Interviewer: The target is a TfoX/Sxy family protein from a Rhodobiaceae bacterium: MSEGFQAYLEDLFAGVPGISFRRMFGGTGIFRDGVMIALVVSDVLYLKADDETAPRFEAEGKGPFFYSRKGKQVSLSYYEAPEALFEDTDTFRAWIDTATGVALAGQKDKRRKL

The starting minibinder is: MKYTVEEIIKRLRKYAKEEFDPSPILESMLREFIADLEKAGDDEEKIKEALLAWGDSPFADFVEEVLSQ

Designer: Every structure and binding outcome here is computed, not measured.

Interviewer: The first mutant pairs F20->N with M29->T. Binder loop residue F20 rests against target Y67 and R69, and M29, in helix 2, against target F25. Is the interaction likely to be reinforced?

Designer: No, likely undermined. No reliable binding pose emerges. Both changes replace hydrophobic side chains with smaller polar ones, which may remove useful packing.

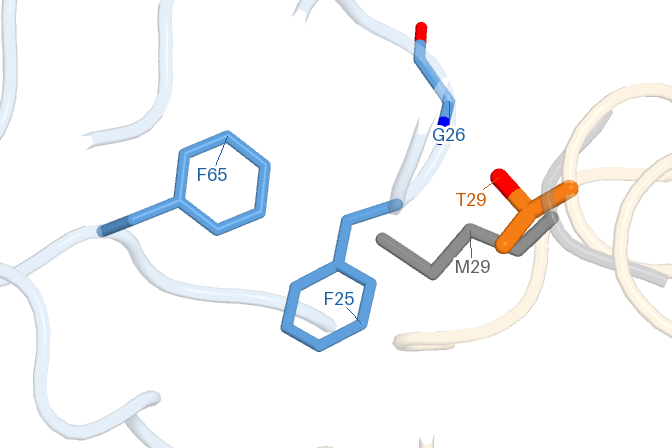
M29->T overlaid on the parent's pose near target F25, G26 and F65, with the old side chain gray, the new orange and target residues blue. Here and below, any dashes link polar atoms that lie close in one sampled model; the text counts only contacts that most of the models share.

Interviewer: Binder E18, in helix 1, grazes target K70, while L67, in helix 4, meets target L114. Could E18->K with L67->M cost the binder some grip?

Designer: Yes, the predicted grip loosens, and the pose is uncertain. Lysine may repel target K70, but I can't separate that from the methionine's effect.

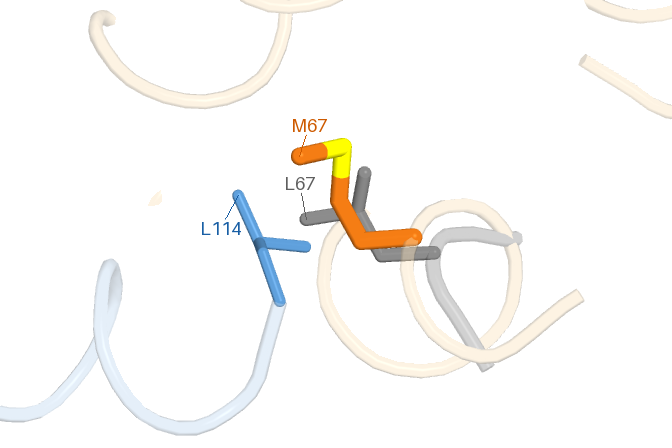
L67->M beside target L114.

Interviewer: Binder D36, in helix 2, forms a salt bridge with target R22. After D36->V, how well does it bind?

Designer: Probably less well than before, with no dependable pose. Valine cannot pair with arginine's charge, which suggests that the bridge matters.

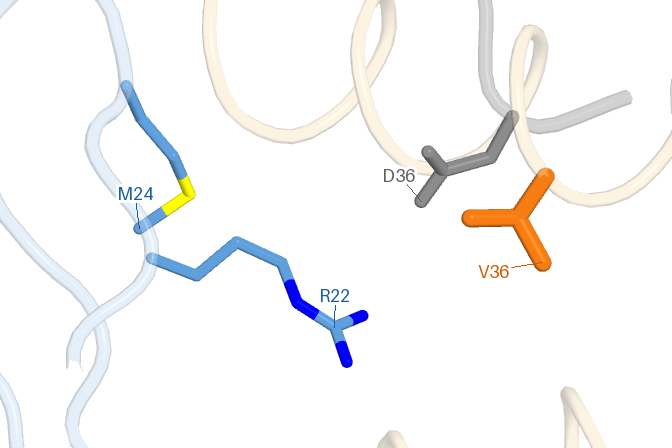
D36->V near target R22 and M24.

Interviewer: Binder loop residues D56 and S57 both touch target F25, and D56 bridges to target K48 and K110. Would you tag D56->A with S57->V better, worse or a tie?

Designer: A predicted tie, so the parent sequence stays. The pose shifts: A56 only brushes target K48, and V57 meets target Y67 and L76. Binder D21 gains a backbone hydrogen bond to target S68, while binder E32 loses its bridge to target R23. Gains and losses may cancel.

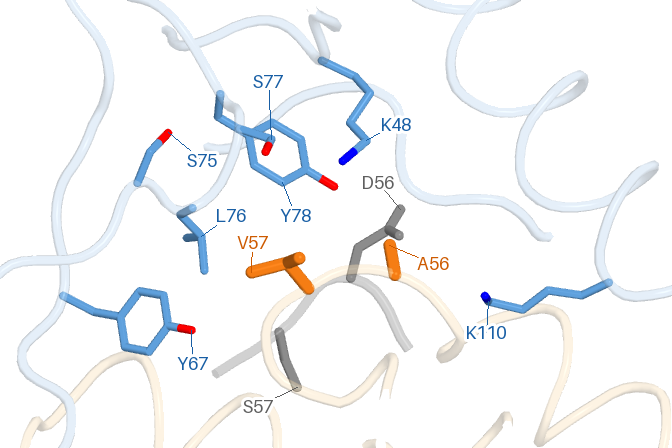
D56->A and S57->V among target K48, Y67, L76 and K110.

Interviewer: Binder E32, in helix 2, bridges to target R23 and hydrogen-bonds to the target backbone at F25 and G26. What does E32->D do to affinity?

Designer: It raises predicted affinity greatly, and this becomes the parent sequence. D32 keeps the bridge and the G26 bond, and also packs against R23. Binder I25, M29 and D56 gain contacts with target G26, F65 and Y78 respectively, though D56 loses target K110. An acid one carbon shorter may let the helix sit more snugly.

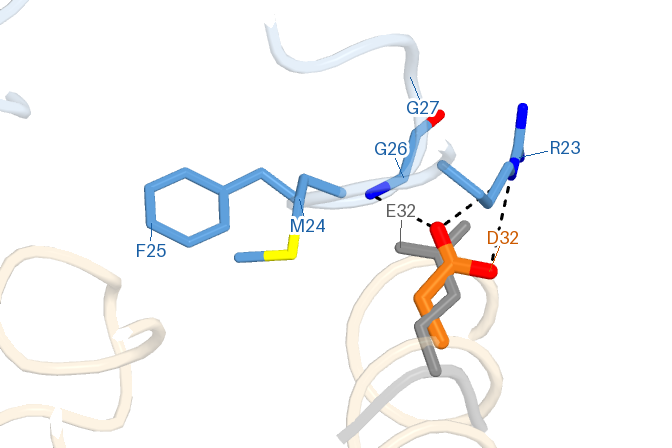
E32->D beside the target stretch from R23 to G27.

Interviewer: Binder E19, in helix 1, bridges to target R69 and K70, and L52, in helix 3, lies against target R111 and L114. Are E19->Q and L52->R likely to reinforce the interaction?

Designer: No, they likely undermine it badly. Q19 has only a hydrogen bond to K70, and R52 contacts just L114. Removing an acid and adding a base probably suits this positively charged surface poorly.

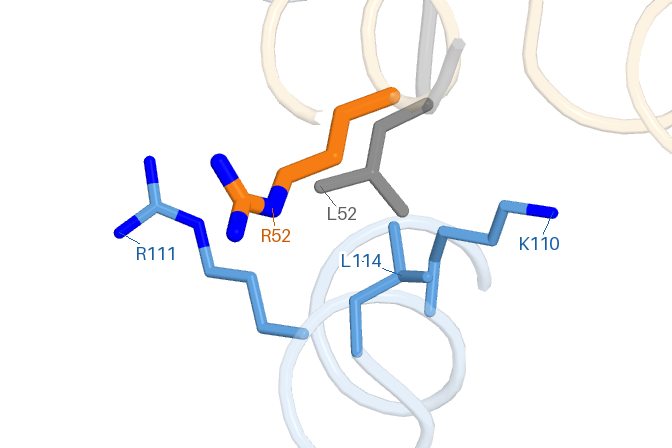
L52->R near target K110, R111 and L114.

Interviewer: In helix 2, binder L26 touches target Y67, and S28 hydrogen-bonds to target R23. Could L26->M with S28->A cost some grip?

Designer: No, the modelled grip tightens, and both changes carry forward. M26 still meets Y67, while A28 gives up the hydrogen bond and nestles against target G26. Alanine's preference for helices or methionine's flexibility could help, but neither change is isolated.

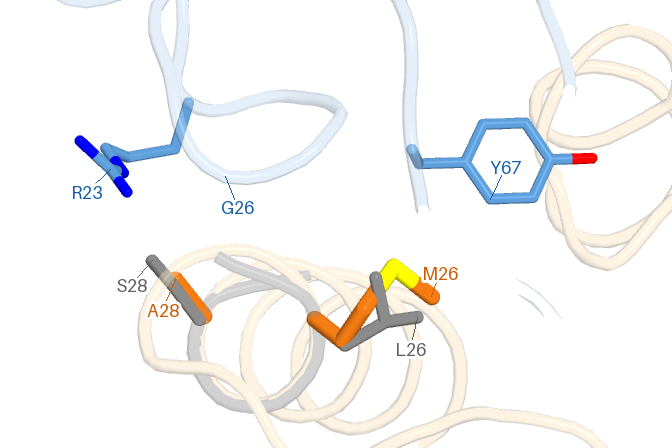
S28->A and L26->M with target R23, G26 and Y67.

Interviewer: After E19->H alone, replacing the acid paired with target R69 and K70, how well does the binder bind?

Designer: Probably less well. H19 leans on R69 without either salt bridge, and binder D61 also loses its bridge to R69. That points to a need for negative charge here.

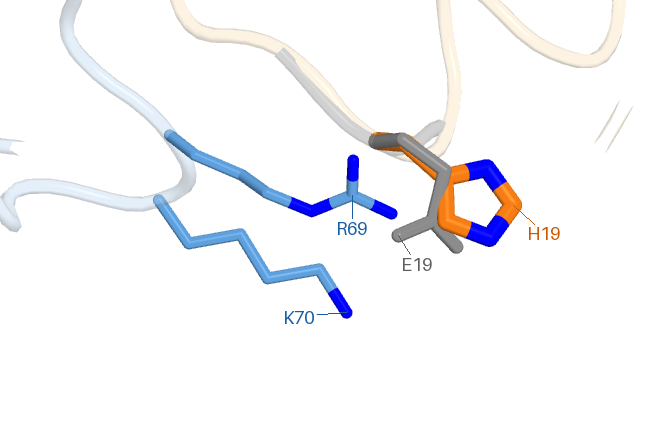
E19->H beside target R69 and K70.

Interviewer: In helix 3, binder A53 skims target R22, M24 and F25, while W54 presses against the latter two. How would you tag A53->P with W54->V?

Designer: Far worse, by prediction. P53 meets target M24 and F31, V54 keeps only F25, and binder D56 loses F25. Proline may distort the helix, and valine offers much less surface than tryptophan.

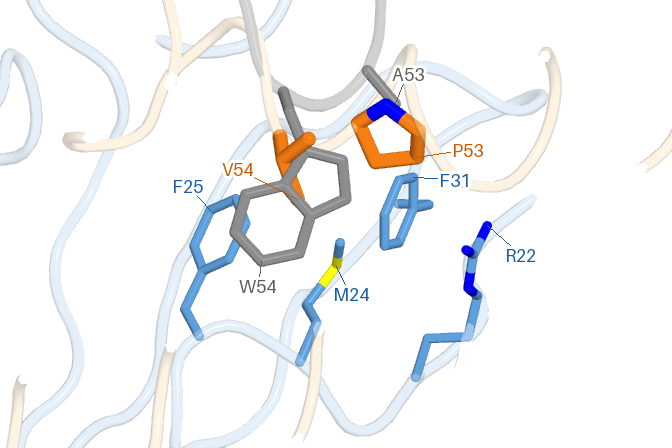
A53->P and W54->V with target R22, M24, F25 and F31.

Interviewer: Binder E64, in helix 4, hardly reaches target K113. What does E64->P do to affinity?

Designer: It is expected to lower it. P64 makes no lasting target contact. So small a contact loss explains little, but proline lacks a backbone amide hydrogen and may disturb the helix.

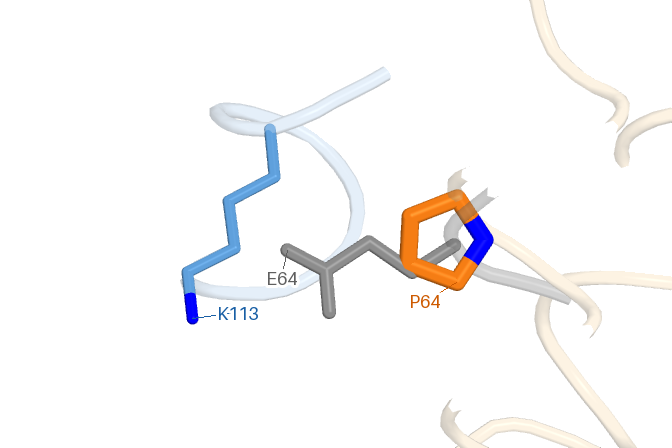
E64->P near target K113.

Interviewer: Binder F20 sits against target Y67 and R69, while I47, in helix 3, has no consistent target contact. Are F20->L and I47->L likely to reinforce the interaction?

Designer: Yes, likely reinforced, and both join the parent sequence. L20 keeps only R69, which binder D21 now also touches, and L47 stays off the interface. The smaller leucine may help the loop settle, though L47 could act through internal packing.

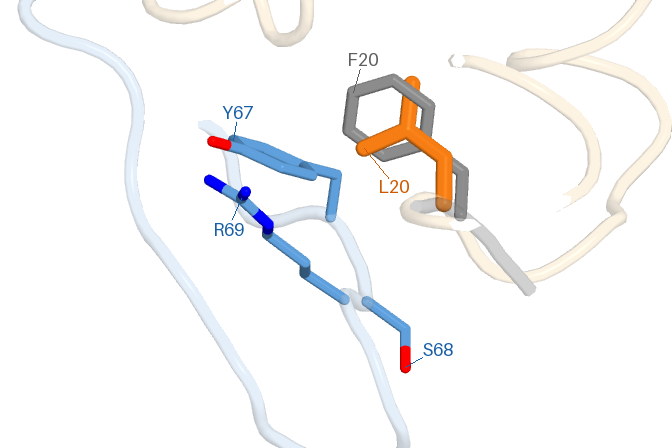
F20->L beside target Y67, S68 and R69.

Interviewer: Binder D32 packs and pairs with target R23 and bonds to the backbone of target G26. Could D32->E cost some grip?

Designer: Yes, the predicted grip loosens sharply. E32 touches R23 without a salt bridge and bonds to the target backbone at F25 and G26, while binder A28 loses G26. Glutamate also trails aspartate in the starting design, where it does form the bridge, so length is the likelier issue.

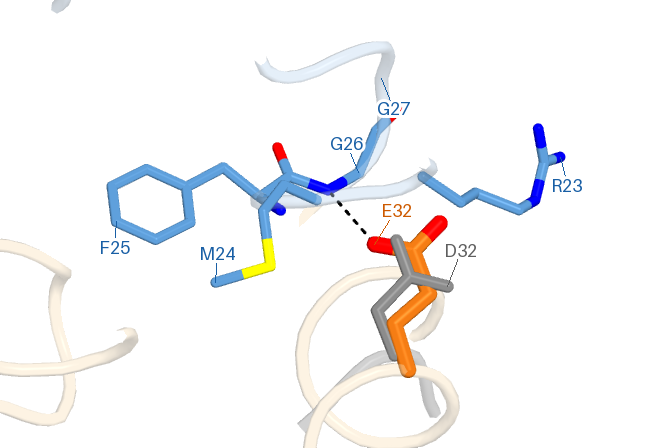
D32->E beside the target stretch from R23 to G27.

Interviewer: Binder loop residue D21 hydrogen-bonds to target S68 and the target backbone at K70 and G71. Binder D61, in helix 4, bridges to target R69. After D21->H with D61->L, how well does it bind?

Designer: Probably far less well, and the binder can't be placed with confidence. Losing both acids may dismantle the polar network along this basic stretch.

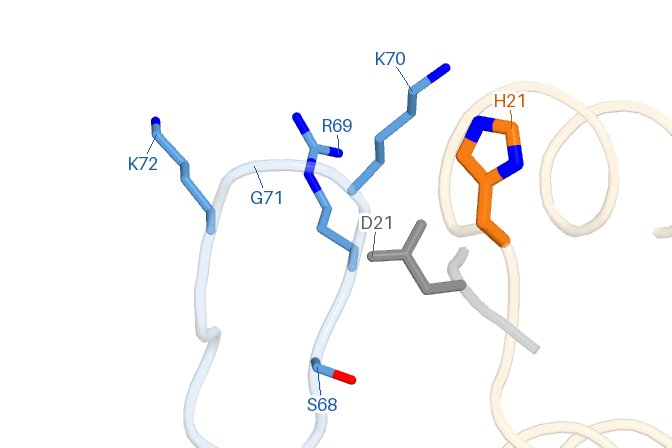
D21->H beside the target stretch from S68 to K72.

Interviewer: Binder A28 lies against target G26, and binder L67 against target L114. Is A28->P with L67->R better, worse or a tie?

Designer: Much worse, as computed. P28 scarcely reaches G26, and R67 holds no stable contact. Binder E64 gains a bridge to target K110, but binder I25, M29 and D56 lose packing. Proline may bend helix 2, and arginine may be a poor partner for leucine.

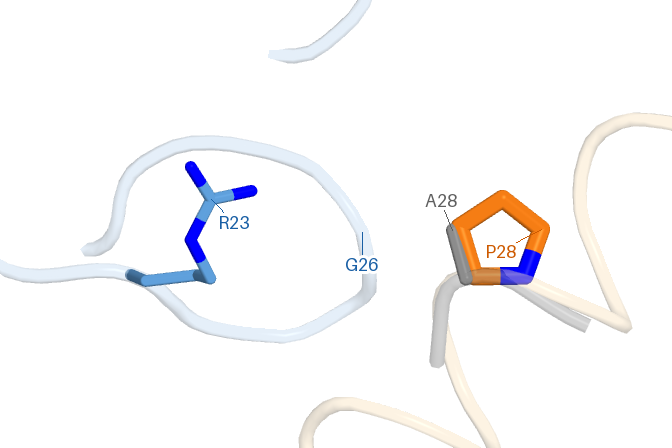
A28->P near target R23 and G26.

Interviewer: Binder W54 covers target M24 and F25, and binder loop residue P58 rests on target Y67 and L76. What do W54->F and P58->Y do to affinity?

Designer: They lower predicted affinity steeply, leaving no trustworthy pose. Phenylalanine may cover too little, or tyrosine may crowd a loop shaped by proline.

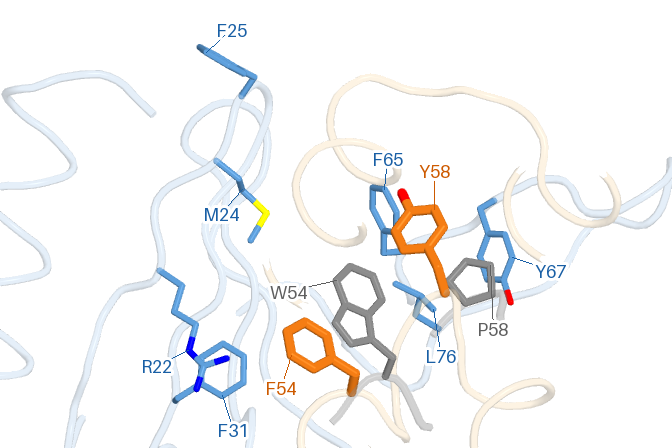
P58->Y and W54->F among target M24, F25, Y67 and L76.

Interviewer: Is D61->Y, replacing a salt-bridge partner of target R69, likely to reinforce the interaction?

Designer: No, likely undermined. Y61 lies against R69, but ring contact apparently cannot replace the charge pairing.

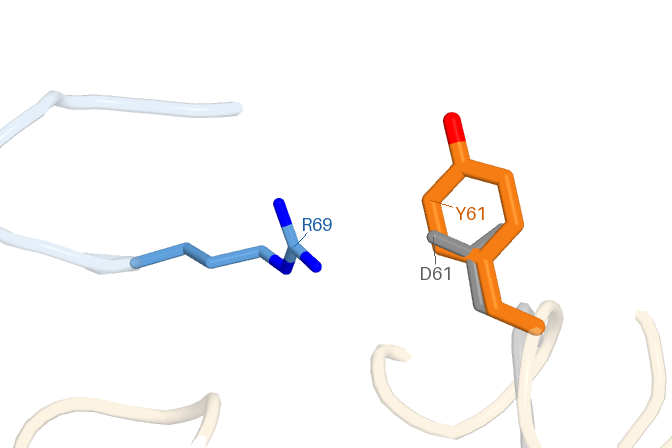
D61->Y beside target R69.

Interviewer: Which design comes out best?

Designer: The one carrying F20->L, L26->M, S28->A, E32->D and I47->L. It has a confidently modelled interface and is predicted to bind far better than the start: MKYTVEEIIKRLRKYAKEELDPSPIMEAMLRDFIADLEKAGDDEEKLKEALLAWGDSPFADFVEEVLSQ

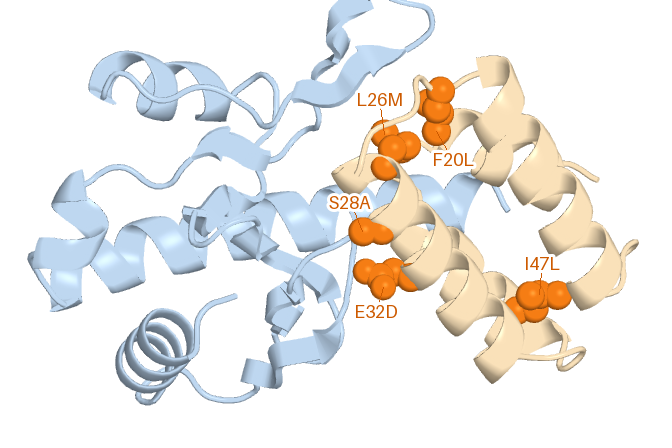
The final complex, with the target pale blue, the binder pale orange and side chains that differ from the start as orange spheres.

Interviewer: What does this target want from a binder?

Designer: The predictions favor acids facing its basic residues: binder E19 and D61 at target R69, binder D36 at target R22, and especially a short aspartate at binder position 32 beside target R23. Single changes support each of these.

Evidence from paired changes is less direct. It favors binder D21 for hydrogen bonds around target S68, a small A28 against target G26, and hydrophobic packing from binder L20, M26, M29, W54 and P58 around target F25, Y67 and R69. The predictions disfavor removing those acids, adding positive charge near the target's basic residues, and introducing proline into the binder's helices.